The target is a 4-fold beta flower domain-containing protein, or possibly one domain of it.

Target sequence: MDAVYDKDCTLVGWYQPQSGYLYDAGMNWTAFVSNGHAFSAVTGNWLGAVKNATFQDQNGKAALWMPSAGAPESGLKPLKPLKPLKPLKPLKPLKPLKPLKPLRPLNPLGGWSPLSFDAWKSQN

Starting minibinder sequence: SARERLRRLLRQFRSHMRAMRILLESIVEDFRSADPQAREKLEIYRELMRQIFENFREELMEIIRSQ

Predicted structure:
Amino acid sequence: MDAVYDKDCTLVGWYQPQSGYLYDAGMNWTAFVSNGHAFSAVTGNWLGAVKNATFQDQNGKAALWMPSAGAPESGLKPLKPLKPLKPLKPLKPLKPLKPLKPLRPLNPLGGWSPLSFDAWKSQN
Amino acid sequence: SARERLRRLLRQFRSHMRAMRILLESIVEDFRSADPQAREKLEIYRELMRQIFENFREELMEIIRSQ
Repeated sequence: MDAVYDKDCTLVGWYQPQSGYLYDAGMNWTAFVSNGHAFSAVTGNWLGAVKNATFQDQNGKAALWMPSAGAPESGLKPLKPLKPLKPLKPLKPLKPLKPLKPLRPLNPLGGWSPLSFDAWKSQN
Repeated sequence: SARERLRRLLRQFRSHMRAMRILLESIVEDFRSADPQAREKLEIYRELMRQIFENFREELMEIIRSQ
């Protein structure tokens, strides 16, 4: 799993690339990735695009990032994708974590999302 | 500067410790509800605590050596 941070370099969650599953800091399933987009595990609502090391908001602004995978990336507002079938809640044990690395704050071109993790995951 | 690097390191450490408190609360809740993930989360908690302290020690020593 990759550690997930917000714009203030606060550890807010965990991402498993193999499944496309995002977990909160308590390791509760929070979002899933389908065809390069994140969707709420609770509502199935579209949350934004996923660009390598970055979870964007619905306006293409970097909201969350994974330093282990690269720098945060902002982009143009994406078109809202078709809503996929929501997968079943994962039952398997959580996978081992990658080593934590020292963080250096980075600013994405185009700026950060104003959304906190809690606001990002609750987008409609 | 070393002072600014130390400030960032302390902020990072506090952020990691806050996340560990959230994880611990989730583990306690899972044990209380007999959720089978409780034991897996506890093993992850142990590994994360080890990594957090190792990272902090290594970064602090690097700052000290740069003086």

All structures and binding outcomes here are computed predictions, and none has been tested by experiment.

Problem: True or false: swapping H to Y at position 16, in the binder's first helix, is predicted to outperform the starting design, our first reference.

Solution: True, by a wide margin. Like histidine, tyrosine hydrogen bonds to target Y5 and rests against Y5 and L11, but it also reaches target L82. The binder shifts, and its R8, L9 and Q12 pick up contacts along target K77 to L79. The larger ring probably bridges the hydrophobic surfaces while keeping a polar tip for Y5. This design becomes the reference.

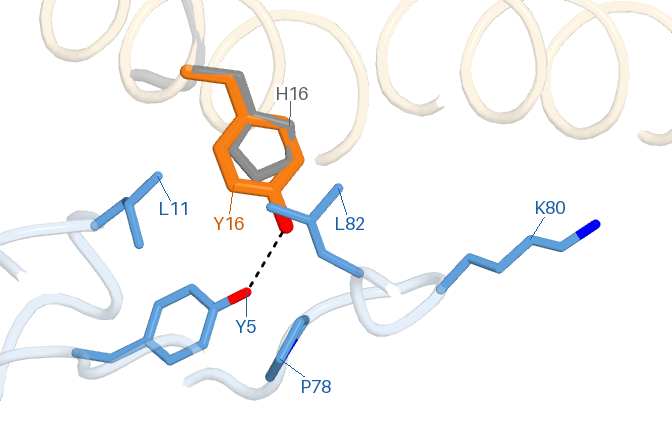
H to Y at position 16 near target Y5, L11 and L82, with the old side chain gray, the new one orange and target residues blue. Only one of the repeated predictions is pictured each time, with dashes for its possible hydrogen bonds; the text counts only contacts that most of the models share.

Problem: Would I to Y at position 44 with Q to E at position 51, both in the second helix, be a predicted gain or loss for binding?

Solution: A large loss. In the reference, I44 lies against target L88, and Q51 hydrogen bonds to the backbone of target K83. Neither replacement holds a steady contact, and the binder shifts, losing the hold of R8 and L9 on the target loop. Tyrosine may be too bulky, and glutamate lacks glutamine's hydrogen bond donor, but either swap could be responsible.

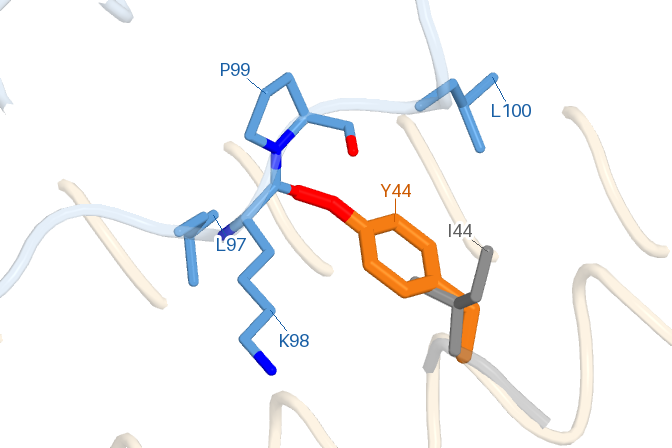
I to Y at position 44, with target L97, K98, P99 and L100.

Problem: Report the expected binding outcome of S to P at position 26 with I to A at position 52.

Solution: Likely much impaired relative to the reference, with no reliable placement on the target. S26, in the first helix, hydrogen bonds to the backbone of target G26, while I52, in the second, only grazes target L82. Proline removes the hydroxyl and tends to distort helices, and alanine may loosen the binder's own packing.

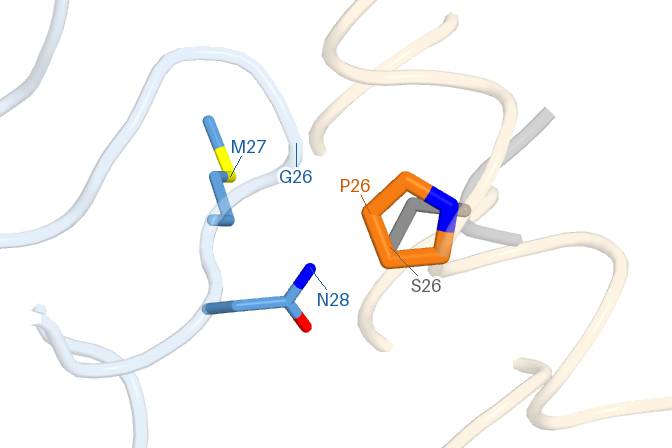
S to P at position 26, with target G26, M27 and N28.

Problem: Could you check whether N to R at position 55 with E to K at position 58 gives a better predicted binder than the reference?

Solution: No, it gives a far poorer one, with no dependable bound structure. Both second-helix residues meet target K80, N55 by packing and E58 through a salt bridge. Placing positive side chains beside that lysine plausibly turns attraction into repulsion.

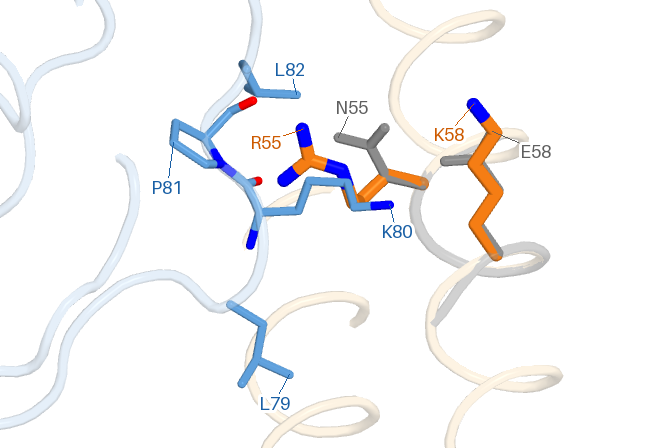
N to R at position 55 and E to K at position 58, near target L79, K80 and L82.

Problem: True or false: R to E at position 8 with Q to H at position 51 is predicted to outperform the reference.

Solution: False, it would underperform badly. R8, early in the first helix, hydrogen bonds to the backbone of target K77 and leans on L79. The glutamate instead pairs with target R104 as the binder shifts, and H51 loses glutamine's bond to target K83. Binder L9, Q12 and Y16 also lose loop contacts, which the new salt bridge apparently cannot repay.

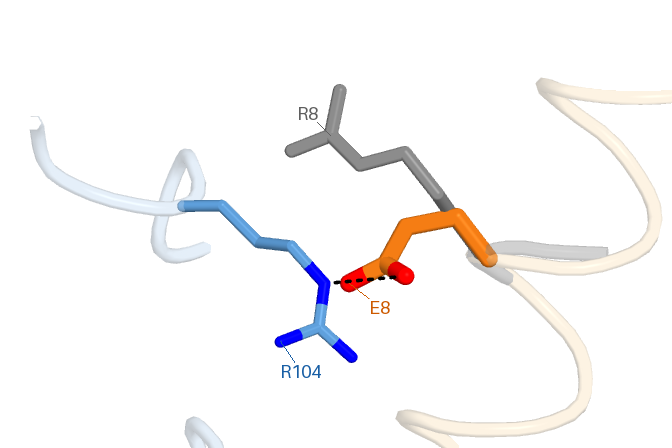
R to E at position 8, with target R104.

Problem: Would I to Y at position 22 with N to D at position 55 be a predicted gain or loss?

Solution: A large loss, and no convincing complex emerges. I22, in the first helix, sits against target A25, where tyrosine may not fit. Aspartate at 55 might seem to suit neighboring target K80, but any benefit is hidden in this pairing.

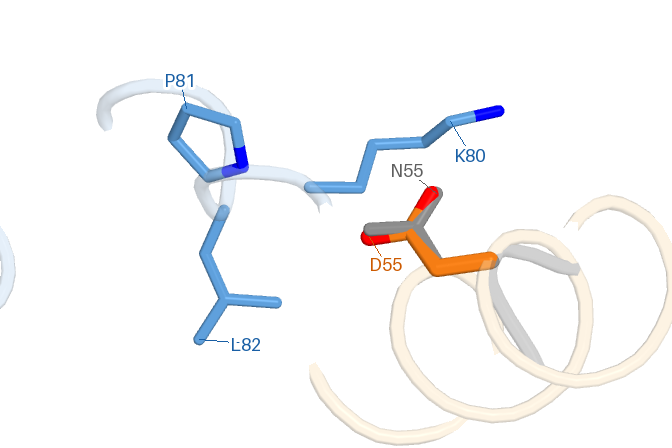
N to D at position 55, with target K80, P81 and L82.

Problem: Report the expected outcome of Q to R at position 12 with L to V at position 48.

Solution: Likely much impaired. Q12, in the first helix, touches target P78 and hydrogen bonds to the L79 backbone, while L48, in the second, lies against target W14 and L85. The binder now docks differently, with R12 just brushing target C9 and V48 keeping only W14. Arginine may be unwelcome beside the lysine-rich loop, though the swaps cannot be separated.

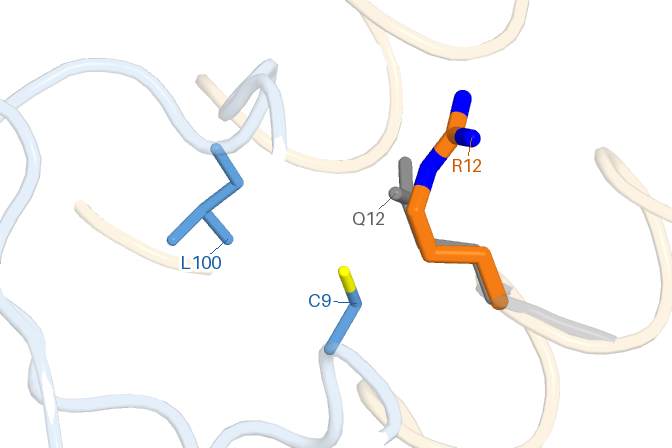
Q to R at position 12, with target C9 and L100.

Problem: Could you check whether I to N at position 44, on its own, gives a better predicted binder?

Solution: No, it gives a far poorer one, whose position on the target is uncertain. Asparagine puts a polar amide where isoleucine meets target L88. Giving up that hydrophobic contact may be costly in this version of the binder.

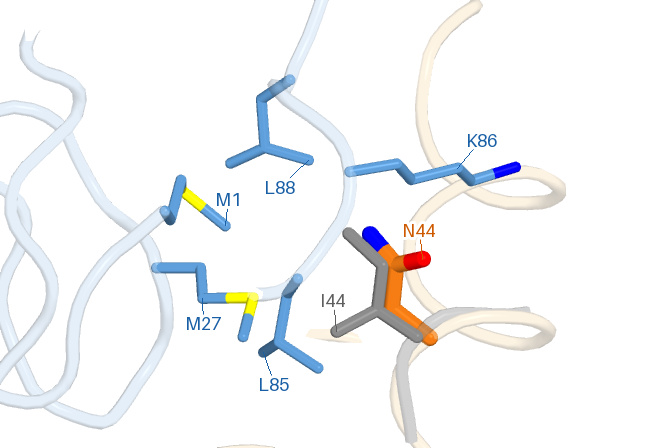
I to N at position 44, with target M1, M27, L85, K86 and L88.

Problem: True or false: I to L at position 52 is predicted to outperform the reference.

Solution: False, it would underperform. Leucine sits more fully against target L82 than isoleucine does, but binder S15 loses its hydrogen bond to the target L11 backbone, and binder E40 leaves target L88. A closer local fit seems to come at the expense of contacts elsewhere.

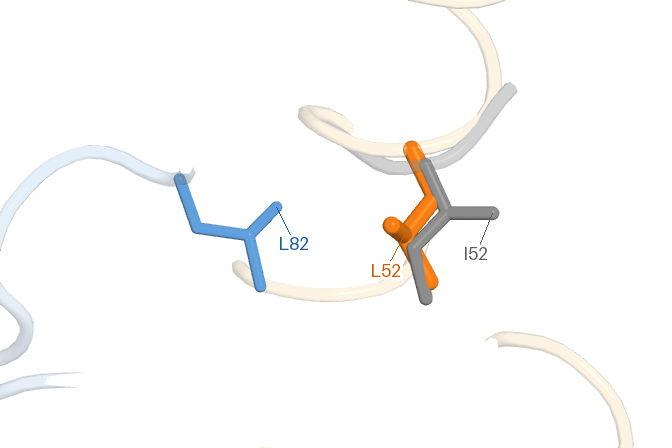
I to L at position 52, with target L82.

Problem: Would I to L at position 52 with E to G at position 59 be a predicted gain or loss?

Solution: A large loss. E59, late in the second helix, rests on target L79. Neither G59 nor L52 makes a steady contact, and binder E40 again leaves target L88. Since the leucine swap alone costs less, glycine probably adds damage by removing a side chain and making the helix more flexible.

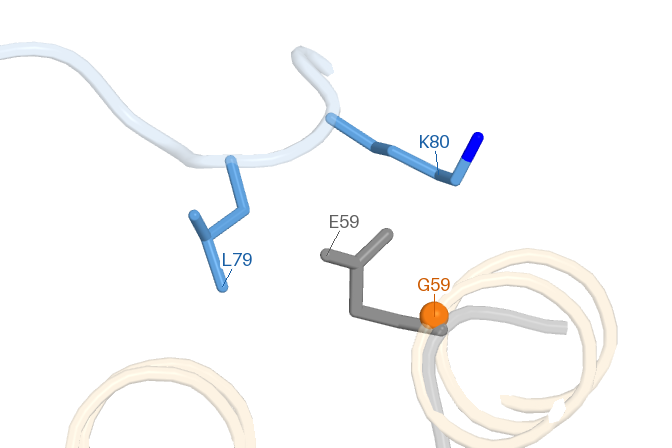
E to G at position 59, with target L79 and K80.

Problem: Report the expected outcome of A to E at position 19.

Solution: Likely much impaired, with no trustworthy docking. A19, in the middle of the first helix, sets its methyl group against target L11. Glutamate is longer and charged, and probably has no room against this hydrophobic surface.

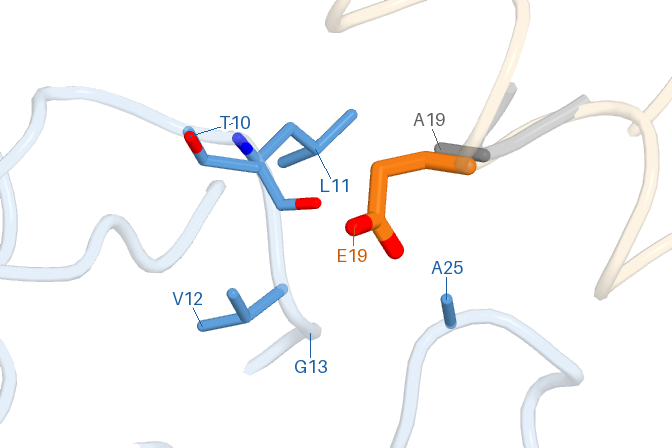
A to E at position 19, with target T10, L11 and A25.

Problem: Could you check whether E to D at position 40 with K to Y at position 41 gives a better predicted binder?

Solution: No, it gives a far poorer one that finds no clear seat. In the reference's second helix, E40 touches target L88 and hydrogen bonds to the K89 backbone. K41 lies along target M27 and hydrogen bonds to N28 and the G26 backbone. Aspartate may fall short, and a rigid tyrosine is unlikely to reproduce lysine's bonds.

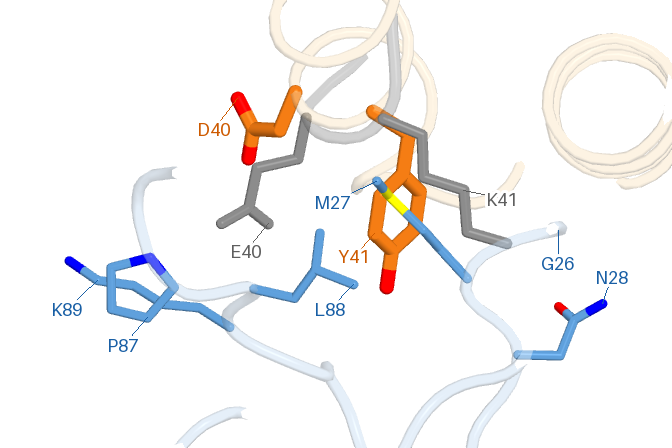
E to D at position 40 and K to Y at position 41, with target G26, M27, N28, L88 and K89.

Problem: True or false: A to V at position 19 is predicted to outperform the reference.

Solution: False, it would fall far short, and its placement is unreliable. Valine is hydrophobic, like the alanine that meets target L11, so charge cannot explain this result. Even a small branched side chain may crowd the site.

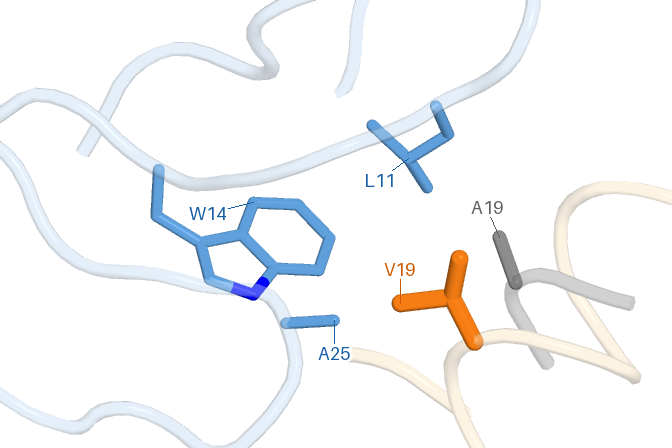
A to V at position 19, with target L11, W14 and A25.

Problem: Would Q to N at position 12 with I to M at position 44 be a predicted gain or loss?

Solution: Neither one, so the reference stays. Flexible M44 keeps target L88 and adds M1, M27 and L85. The shorter N12 loses target P78 and the backbone bond to L79, which it now only skims, and binder R8 also leaves L79. The changes may offset each other.

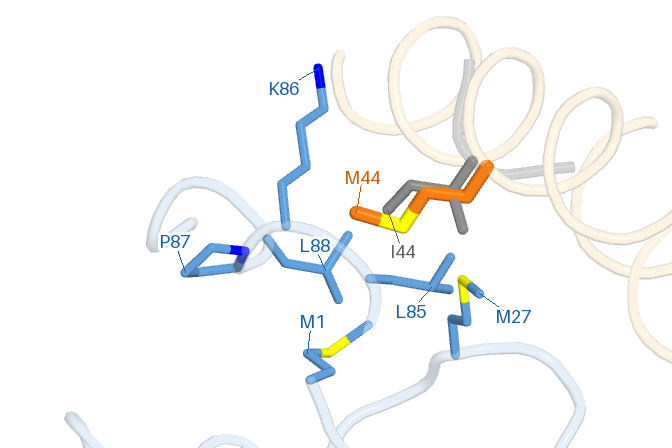
I to M at position 44, with target M1, M27, L85 and L88.

Problem: Report the expected outcome of S to N at position 26 with L to V at position 48.

Solution: Likely much impaired. N26 keeps the backbone bond to target G26 but no longer sits snugly on it, and V48 still meets target W14 and L85. Although binder I44 gains target M1, binder I22 leaves target A25, and binder K41 loses its bonds to target G26 and N28. Disturbing this turn of the target may be the main cost.

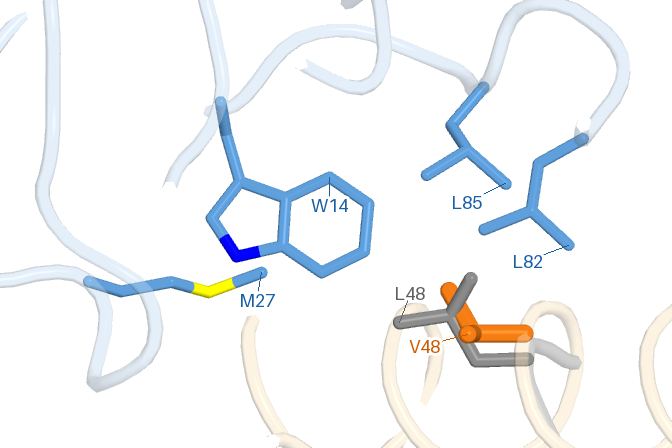
L to V at position 48, with target W14, M27, L82 and L85.

Problem: Could you check whether A to M at position 19 gives a better predicted binder?

Solution: No, it gives a far poorer one, without a credible bound arrangement. Methionine is flexible and hydrophobic, yet fares like glutamate and valine. All are larger than alanine, which suggests that space beside target L11 is the limit.

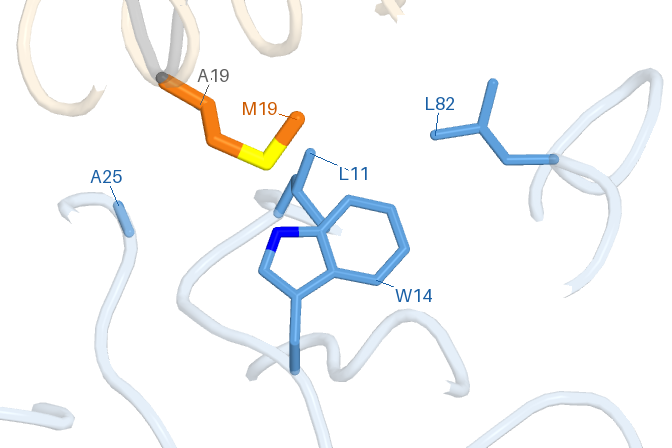
A to M at position 19, with target L11, W14, A25 and L82.

Problem: True or false: E to R at position 29 with I to N at position 44 is predicted to outperform the reference.

Solution: True, it would outperform it. E29, near the end of the first helix, has no steady target contact, and R29 only brushes target N28. N44 trades target L88 for M27, L85 and a hydrogen bond to the K86 backbone. Binder Q12 leaves target P78, and binder E40 leaves L88. Because N44 alone is a large predicted loss, the swap at 29 makes the difference, though its faint contact does not explain how. Both swaps are carried into the new reference.

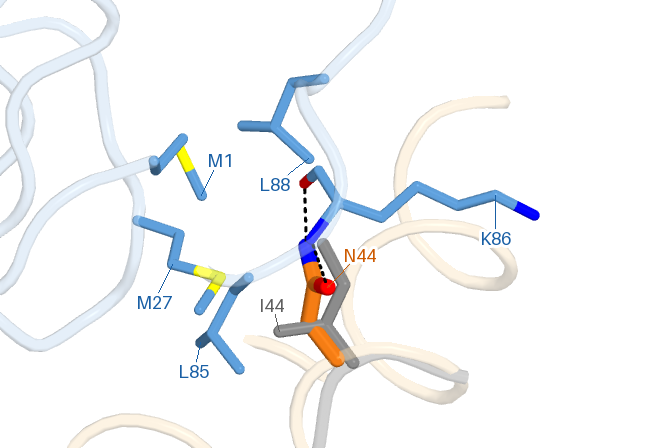
I to N at position 44, with target M1, M27, L85, K86 and L88.

Problem: Would I to D at position 22 be a predicted gain or loss?

Solution: A large loss. Aspartate gives up isoleucine's contact with target A25. Binder K41 also loses its bonds to target G26 and N28, and binder R8 leaves target L79. Hydrophobic packing here probably helps seat the binder against that turn.

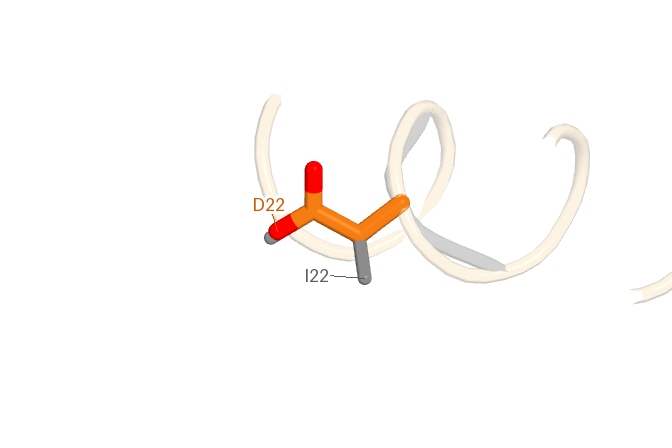
I to D at position 22, with no target residue close enough to be drawn.

Problem: Report the expected outcome of R to K at position 29.

Solution: Likely comparable to the reference, which stays. Lysine drops arginine's light touch on target N28 at no clear cost. This suggests that positive charge, or simply the absence of glutamate, matters more than that contact.

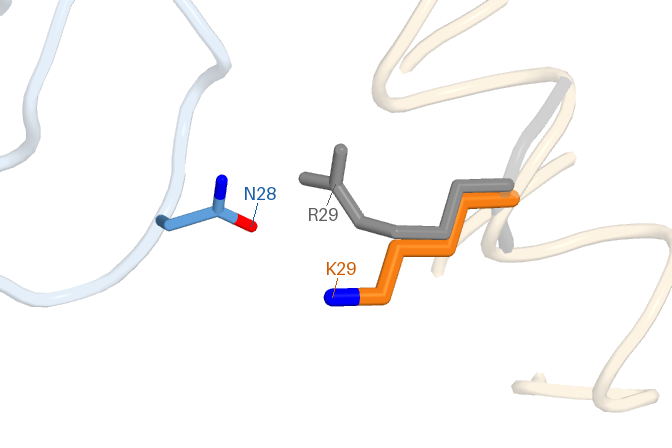
R to K at position 29, with target N28.

The best design overall carries H to Y at position 16, E to R at position 29 and I to N at position 44. It is predicted to bind far better than the starting design, with a confidently modelled interface.

Final sequence: SARERLRRLLRQFRSYMRAMRILLESIVRDFRSADPQAREKLENYRELMRQIFENFREELMEIIRSQ

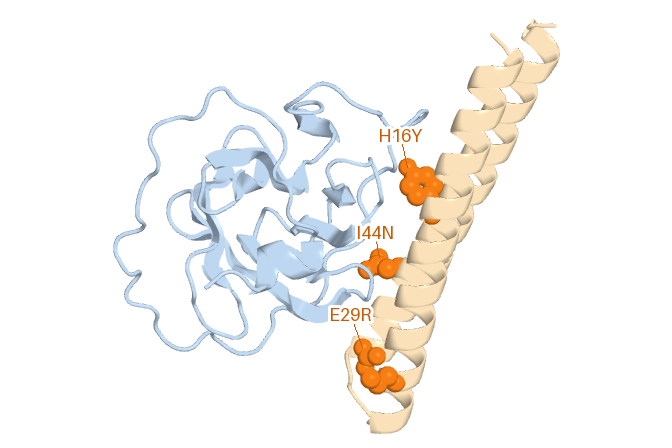
The final complex, with the target pale blue, the binder pale orange and side chains that differ from the start shown as orange spheres.

The predictions favor a binder that covers the target's hydrophobic patch while hydrogen bonding to its loop backbones. On the first helix, that means tyrosine at 16 for target Y5, L11 and L82, a tiny alanine at 19 against L11, and hydrophobic I22 and L23 over target A25 to M27. Arginine or lysine suits position 29 in the company of N44.

The remaining preferences rest mainly on contacts and paired swaps. Binder R8, Q12, E40 and Q51 have the reach to bond to the backbone of the target's repetitive loop, and S26 and K41 bond to target G26 and N28. Binder L48 covers target W14, E59 rests on L79, and acidic E43 and E58 pair with K86 and K80. Position 44 depends on context, accepting methionine alongside N12, or asparagine alongside a positive residue at 29.

The predictions argue against larger side chains at 19, aspartate at 22, leucine at 52, proline or glycine in the contacting helices, and positive charges facing target K80. An added local contact offers little when the binder loses its hold elsewhere.